Minibinder variants against bacterial inosine-5'-monophosphate dehydrogenase

This site on bacterial inosine-5'-monophosphate dehydrogenase posed a mixed chemical problem: its helices carried valine, leucine, isoleucine and methionine side chains close to charged ones. A binder had to cover the nonpolar surface while leaving those charges either paired or in water.

Target sequence: MIAVREMIRKKGDEVWSVSSDATVFEALKLMSDKNAGAVLVINDGKVAGILSERDCIRRLDLQGRASRETKVAEIMTTKVLYVESSQSLDECVAIMIDKNIRHLPVYEEGKLIGIISVRDALKEMVDYQKFMISQLEHYITGGGR

Starting minibinder, 63 residues: PLSDEERQASIARFRALTDLWDNNGDYDPDDPDDRAQLASAREIVARLERNENAEVLAMPPPQ

Computed backbone of the complex, before any changes:
């Protein structure tokens, strides 16, 4: 299966982030503007947490808190699991399923180089398997599979 | 050859991944690319259920 490094190269290395002093409103606006399901929380170049739209629903809106008055640090997830760029897509998927995680930061030699979502992982798996089926059916020379 | 147990495990993993995206993620039903991708993932599962090309379609176990 494809290495995560190659997935980042294909999708791009864009990572959206806010500081932990940012309001949840600012984080939600960034997610909306960039069509992203999550943003990283970065302080002084280091990942302090991750905040998703799902977290905002569960930890802000359902608890009656105002997004303009709540700091991301108050509701963000601070135990951020990550993957190395040399790891495979299969390893990312295992982590996502086993830990119920939808976004994984990607590191290479201690440097954040991107982020992989469930959408990204599923796309790569589907594309790979469509390619493999196409190659197999071509080699069987019109077996019609 | 792929055992029935391995095939069923792969089906379960594909379904778990699509469920993470569809029910609790950022799947956009108004995005035609998202719709096509979900349909393609469901076709892979259907082929695995029919035991069609299962050895190339199966999701390998984690390392």
């Amino acid at each position: 299966m494809i290495a995560v490094r190659e997935m980042i190269r294909k999708k791009g290395d864009e990572v959206w982030s806010v500081s932990s002093d940012a309001t949840v409103f600012e984080a939600l606006k960034l997610m909306s503007d960039k069509n992203a399901g999550a943003v990283l929380v970065i302080n002084d170049g280091k990942v302090a947490g991750i905040l998703s739209e799902r977290d905002c629903i569960r930890r802000l809106d359902l608890q009656g808190r105002a997004s303009r008055e709540t700091k991301v640090a108050e509701i963000m997830t601070t135990k951020v699991l990550y993957v190395e760029s040399s790891q495979s897509l299969d390893e990312c998927v295992a982590i996502m399923i086993d830990k119920n995680i939808r976004h994984l930061p990607v590191y290479e030699e201690g440097k954040l180089i991107g982020i992989i979502s469930v959408r990204d992982a599923l796309k790569e798996m589907v594309d790979y398997q469509k390619f493999m089926i196409s190659q197999l059916e071509h080699y069987i020379t019109g077996g019609g599979r | 050859p792929l055992s029935d147990e391995e095939r069923q495990a792969s089906i379960a993993r594909f379904r778990a991944l699509t469920d993470l995206w569809d029910n609790n993620g950022d799947y956009d039903p108004d995005d035609p690319d998202d719709r096509a991708q979900l349909a393609s993932a469901r076709e892979i599962v259907a082929r695995l259920e029919r035991n069609e090309n299962a050895e190339v379609l199966a999701m390998p176990p984690p390392q």

All structures and binding outcomes here came from computation, not measurement. Each variant was compared with its parent, the best design up to that point.

1. L17F enlarged a residue in the binder's first helix that lay against target Val93, Val118 and Leu122. Predicted affinity decreased, and leucine stayed. The ring also reached target Met96, Ile97, Ala121 and Met125, but binder Ala41 lost contact with target Leu122. The added bulk may have disturbed neighboring packing in this parent.

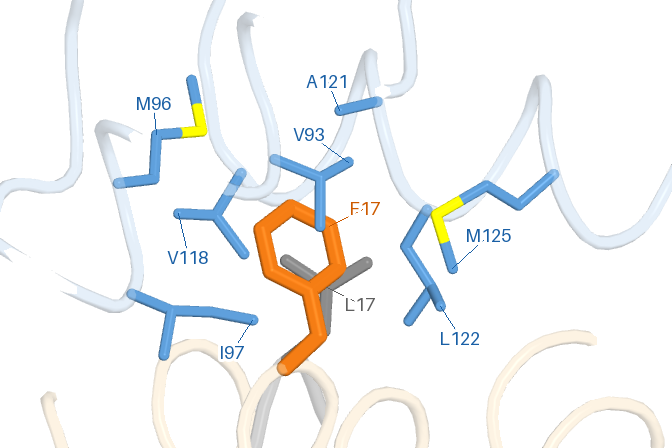
L17F, with the old side chain gray, the new one orange, and target residues including Val93, Val118 and Leu122 blue. Throughout, dashed lines are the polar contacts of just the one model drawn; the text counts only contacts that most of the models share.

2. D26E lengthened a binder loop residue that held target Arg119 through a salt bridge and a backbone hydrogen bond. Predicted binding was essentially unchanged, so the parent was kept. Glutamate lost the salt bridge but hydrogen-bonded to target His103 and the backbone of Gly37, plausibly an even trade.

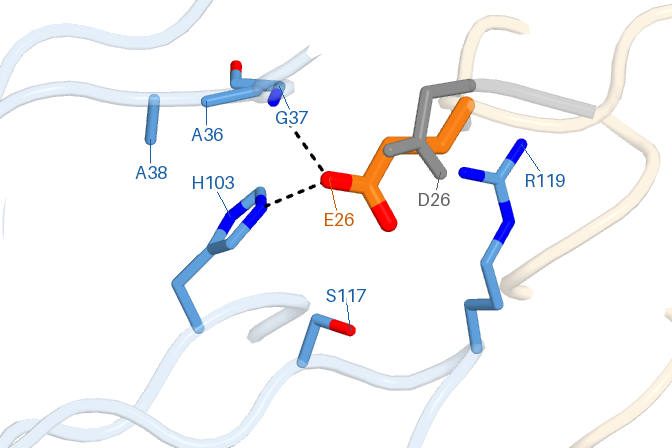
D26E beside target Gly37, His103 and Arg119.

3. G25Q added a side chain to a binder loop glycine that only grazed target Arg102. The mutation was predicted to impair binding and was dropped. Glutamine reached target Ile57, but binder Leu20 and Asp26 lost their backbone hydrogen bonds to target Arg102 and Arg119, respectively. Glycine may have allowed a loop shape that supported those bonds.

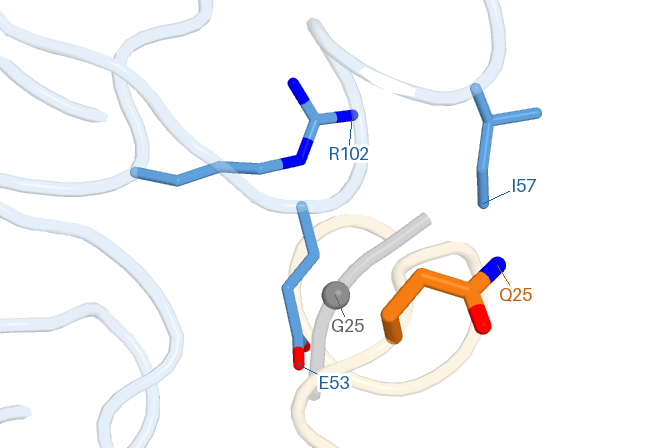
G25Q with target Glu53, Ile57 and Arg102.

4. A16W and T18F placed aromatic rings on the first helix, where alanine had touched target Ile97 and threonine target Leu122. Predicted affinity decreased sharply, and neither was retained. The rings found no new partners, while binder Ala41, Val56 and Leu57 each lost a contact. Crowding was a likely cause, although either mutation could have been responsible.

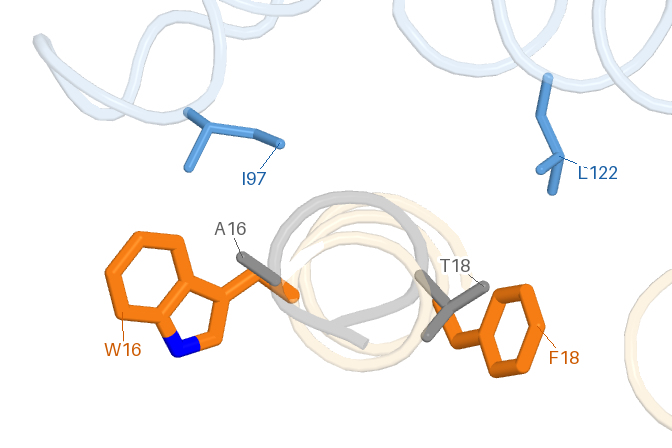
A16W and T18F with target Ile97 and Leu122.

5. W21I replaced a first-helix tryptophan resting on target Val118, Arg119 and Leu122, and P62L replaced a tail proline on target Ala94. The pair was predicted to impair binding and was set aside. Isoleucine no longer reached Arg119, and leucine left Ala94, only brushing target Met1. Lost packing at either position could have explained the result.

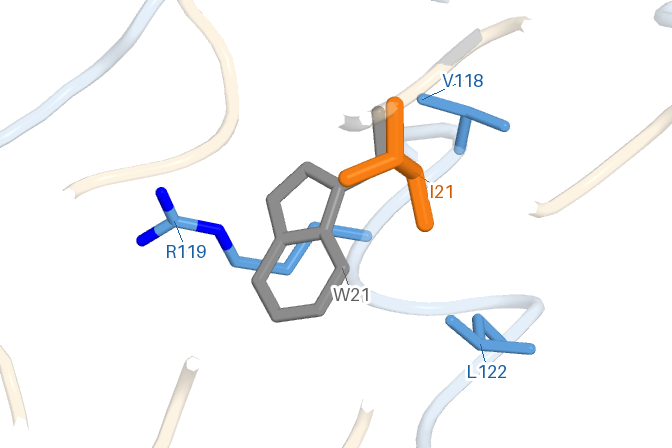
W21I beside target Val118, Arg119 and Leu122.

6. N24G removed a loop side chain that contacted target Arg54 and Arg102, while Q37K changed a second-helix residue lying against target Lys123. Predicted affinity increased, and this variant became the parent. Glycine kept little contact, whereas lysine added packing on target Val126 and a salt bridge to Asp127. Binder Asp33 and Asp34 also paired with target Lys123. Better charge pairing, a freer loop, or both may have helped.

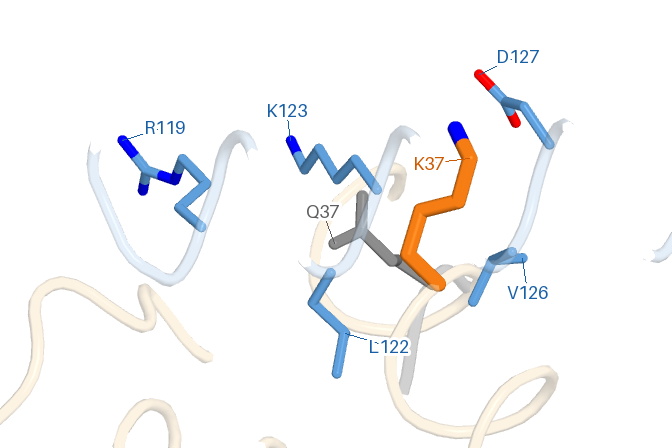
Q37K with target Lys123, Val126 and Asp127.

7. R47M removed the charge from a second-helix residue that, in this parent, just brushed target Ile133. Predicted affinity held steady, and arginine remained. Methionine settled against Ile133, but binder Asn53 and Leu57 lost their contacts with it. These and other shifts appeared to cancel out.

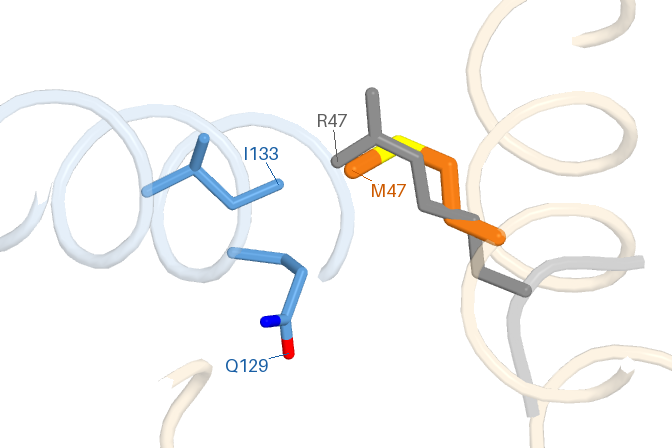
R47M near target Gln129 and Ile133.

8. F14W enlarged a first-helix aromatic residue that rested on target Met125. This mutation was predicted to improve binding and was carried forward. Tryptophan kept that contact and extended to target Val126 and Gln129, although binder Ile44 lost touch with Val126. The broader ring probably covered this stretch of target helix more fully.

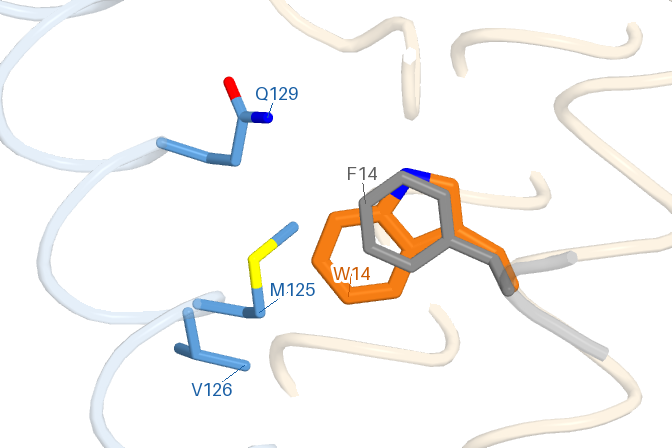
F14W with target Met125, Val126 and Gln129.

9. K37D reversed the charge of the binder lysine that touched target Lys123 and Val126 and paired with Asp127. It came with L57H, at a loop leucine on target Ile133. Predicted affinity decreased, leaving the parent in place. Aspartate sat near the similarly charged Asp127, histidine made no stable contact, and binder Asp33 and Asp34 lost their salt bridges to target Lys123. Repulsion and lost nonpolar packing were both plausible causes.

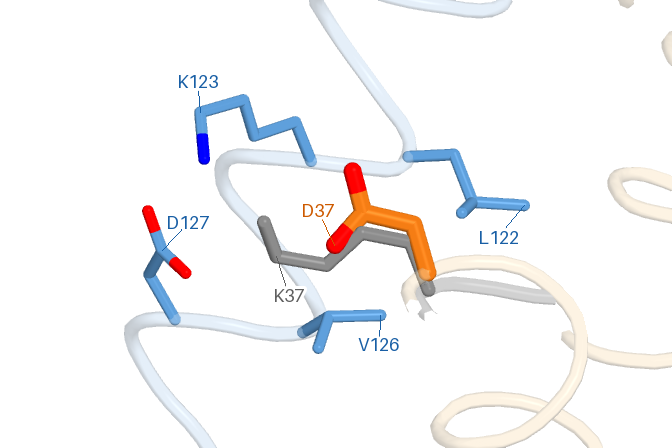
K37D near target Lys123, Val126 and Asp127.

10. R13I replaced a first-helix arginine that formed a salt bridge with target Asp98. A large decrease in predicted affinity followed, and the mutation was rejected. The variant could not be placed reliably on the target, so its contacts offered no explanation. Losing the charge pair may have contributed, though the starting design had lacked that bridge too.

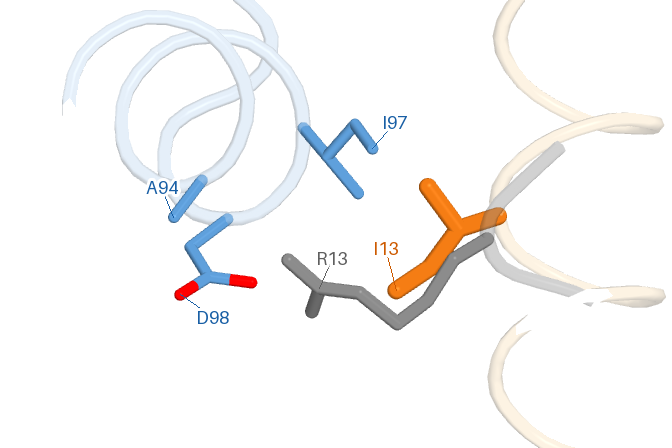
R13I laid onto the parent's pose, with target Ala94, Ile97 and Asp98.

11. L20Y changed a first-helix leucine nestled among target Met96, Ile97, Asn100, Arg102 and Val118, and N53Y changed a loop residue on target Ile133. Together they made little difference to predicted binding and were not kept. Binder Tyr20 hydrogen-bonded to target Asn100 and the backbones of Met96 and Ile101. Binder Tyr53 reached target Leu136 and hydrogen-bonded to Glu137. The new bonds may only have repaid the cost of taking polar groups out of water.

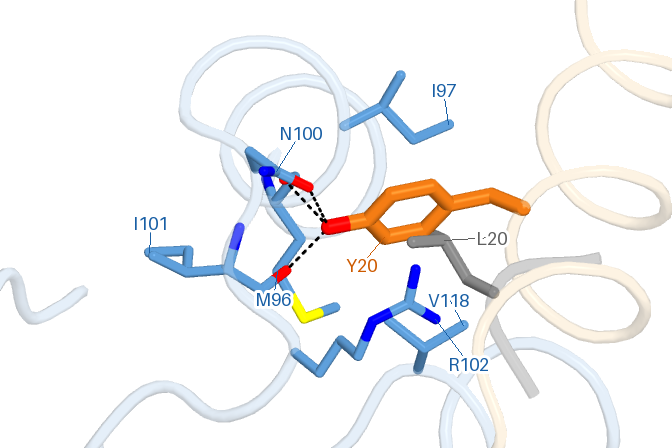
L20Y among target Met96, Asn100, Ile101 and Arg102.

12. R47M recurred on the parent carrying Trp14, where binder Arg47 still scarcely reached target Ile133. Again predicted affinity hardly moved, and the parent stood. This time methionine had no lasting target contact, suggesting that the position contributed little.

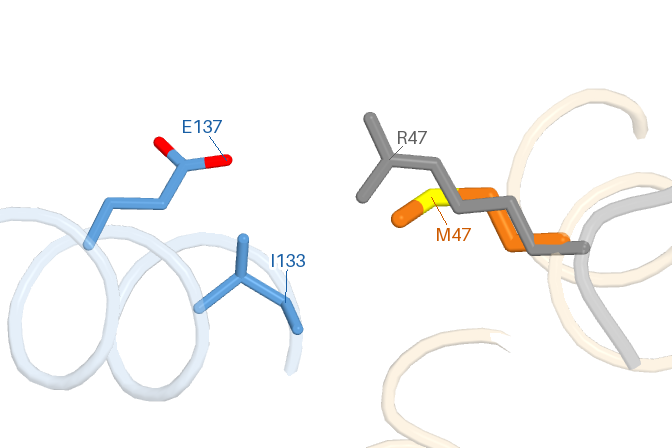
R47M with target Ile133 and Glu137.

13. L17F was combined with K37A. The binder leucine had touched target Val93, Ile97 and Leu122, and the lysine had engaged target Lys123, Val126 and Asp127. Predicted binding stayed about level, so neither was adopted. Phenylalanine added target Val118, Ala121 and Met125, while alanine kept only Lys123. The mutations may have offset each other, or this parent may have accommodated the ring better than the starting design did.

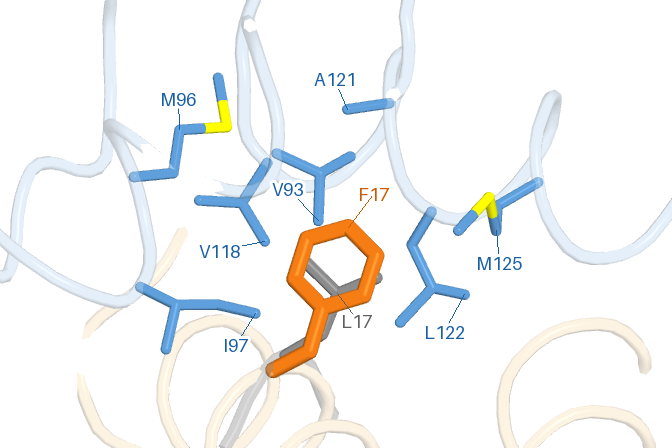
L17F among target Val93, Ile97, Ala121 and Met125.

14. T18I replaced the first-helix threonine on target Leu122, and K37L replaced the second-helix lysine that lay along target Lys123 and Val126 and bridged to Asp127. Predicted affinity increased, and both entered the parent. Isoleucine made only marginal contact with Leu122, whereas leucine lay across target Arg119, Leu122, Lys123 and Val126. Binder Trp14 also reached Leu122, and binder Ile44 regained Val126. More continuous nonpolar packing may have outweighed the lost salt bridges, but neither mutation was tested alone.

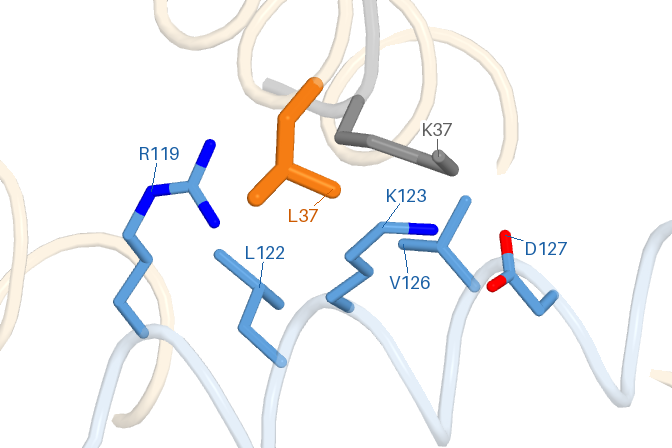
K37L with target Arg119, Leu122, Lys123 and Val126.

15. I44L shifted the branch point of a second-helix side chain touching target Val126 and Gln129. The effect on predicted affinity was negligible, and isoleucine stayed. Leucine kept the same partners, so the spot seemed to accept either shape. Binder Arg47 gained a salt bridge to target Glu137 without evident benefit.

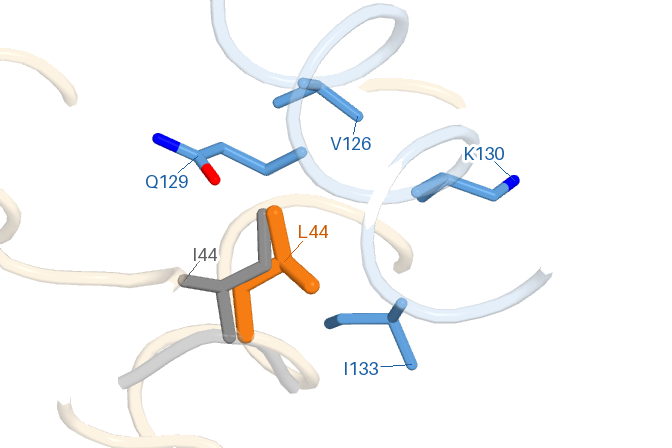
I44L beside target Val126 and Gln129.

16. P62G and Q63A trimmed the binder's last side chains, where proline had touched target Ala94 and glutamine had no consistent partner. Predicted binding was much the same, and the parent was retained. Glycine only skimmed target Asp90 and Ala94, while alanine met Glu91. The tip of the tail probably mattered little.

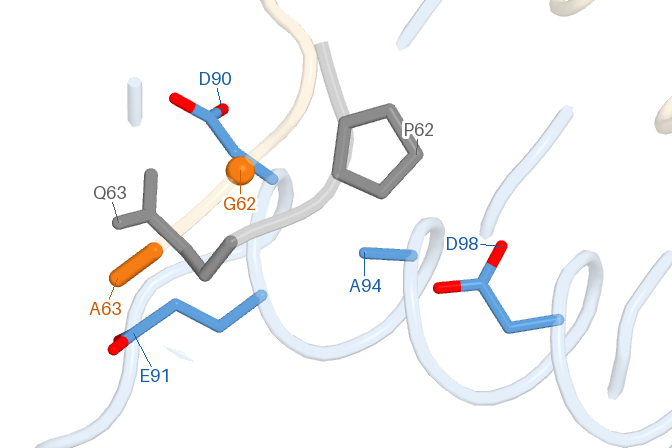
P62G and Q63A near target Asp90, Glu91 and Ala94.

The best design overall was variant 14: PLSDEERQASIARWRALIDLWDNGGDYDPDDPDDRALLASAREIVARLERNENAEVLAMPPPQ

It differed from the start by F14W, T18I, N24G and Q37L. Its predicted affinity was far higher, and its interface was modelled with confidence.

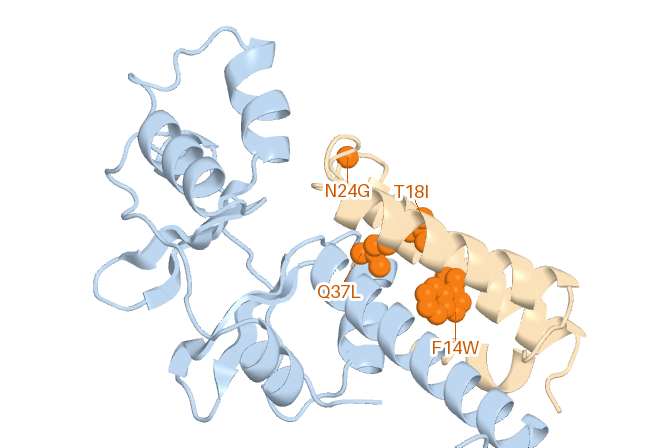
The final complex, with the target pale blue, the binder pale orange, and side chains that differ from the start as orange spheres.

The predictions favored a nonpolar face over target Val93, Val118, Leu122, Met125 and Val126. On the binder, that meant tryptophan at 14, leucine at 17, leucine or tyrosine at 20, and isoleucine or leucine at 44. Tryptophan at 21 and leucine at 37 also belonged to this face, though the evidence for them, as for Ile18, Tyr20 and Gly24, came from paired mutations. Around it, the predictions favored keeping binder Arg13 and Gly25, and the final model paired binder Asp34 with target Arg119 and placed backbone hydrogen bonds on target Arg102. Binder positions 26, 47, 62 and 63 tolerated some change. The predictions disfavored large rings at 16 and 18 together, and the variant that put an acid beside target Asp127. Extra contacts alone did not reliably increase predicted affinity.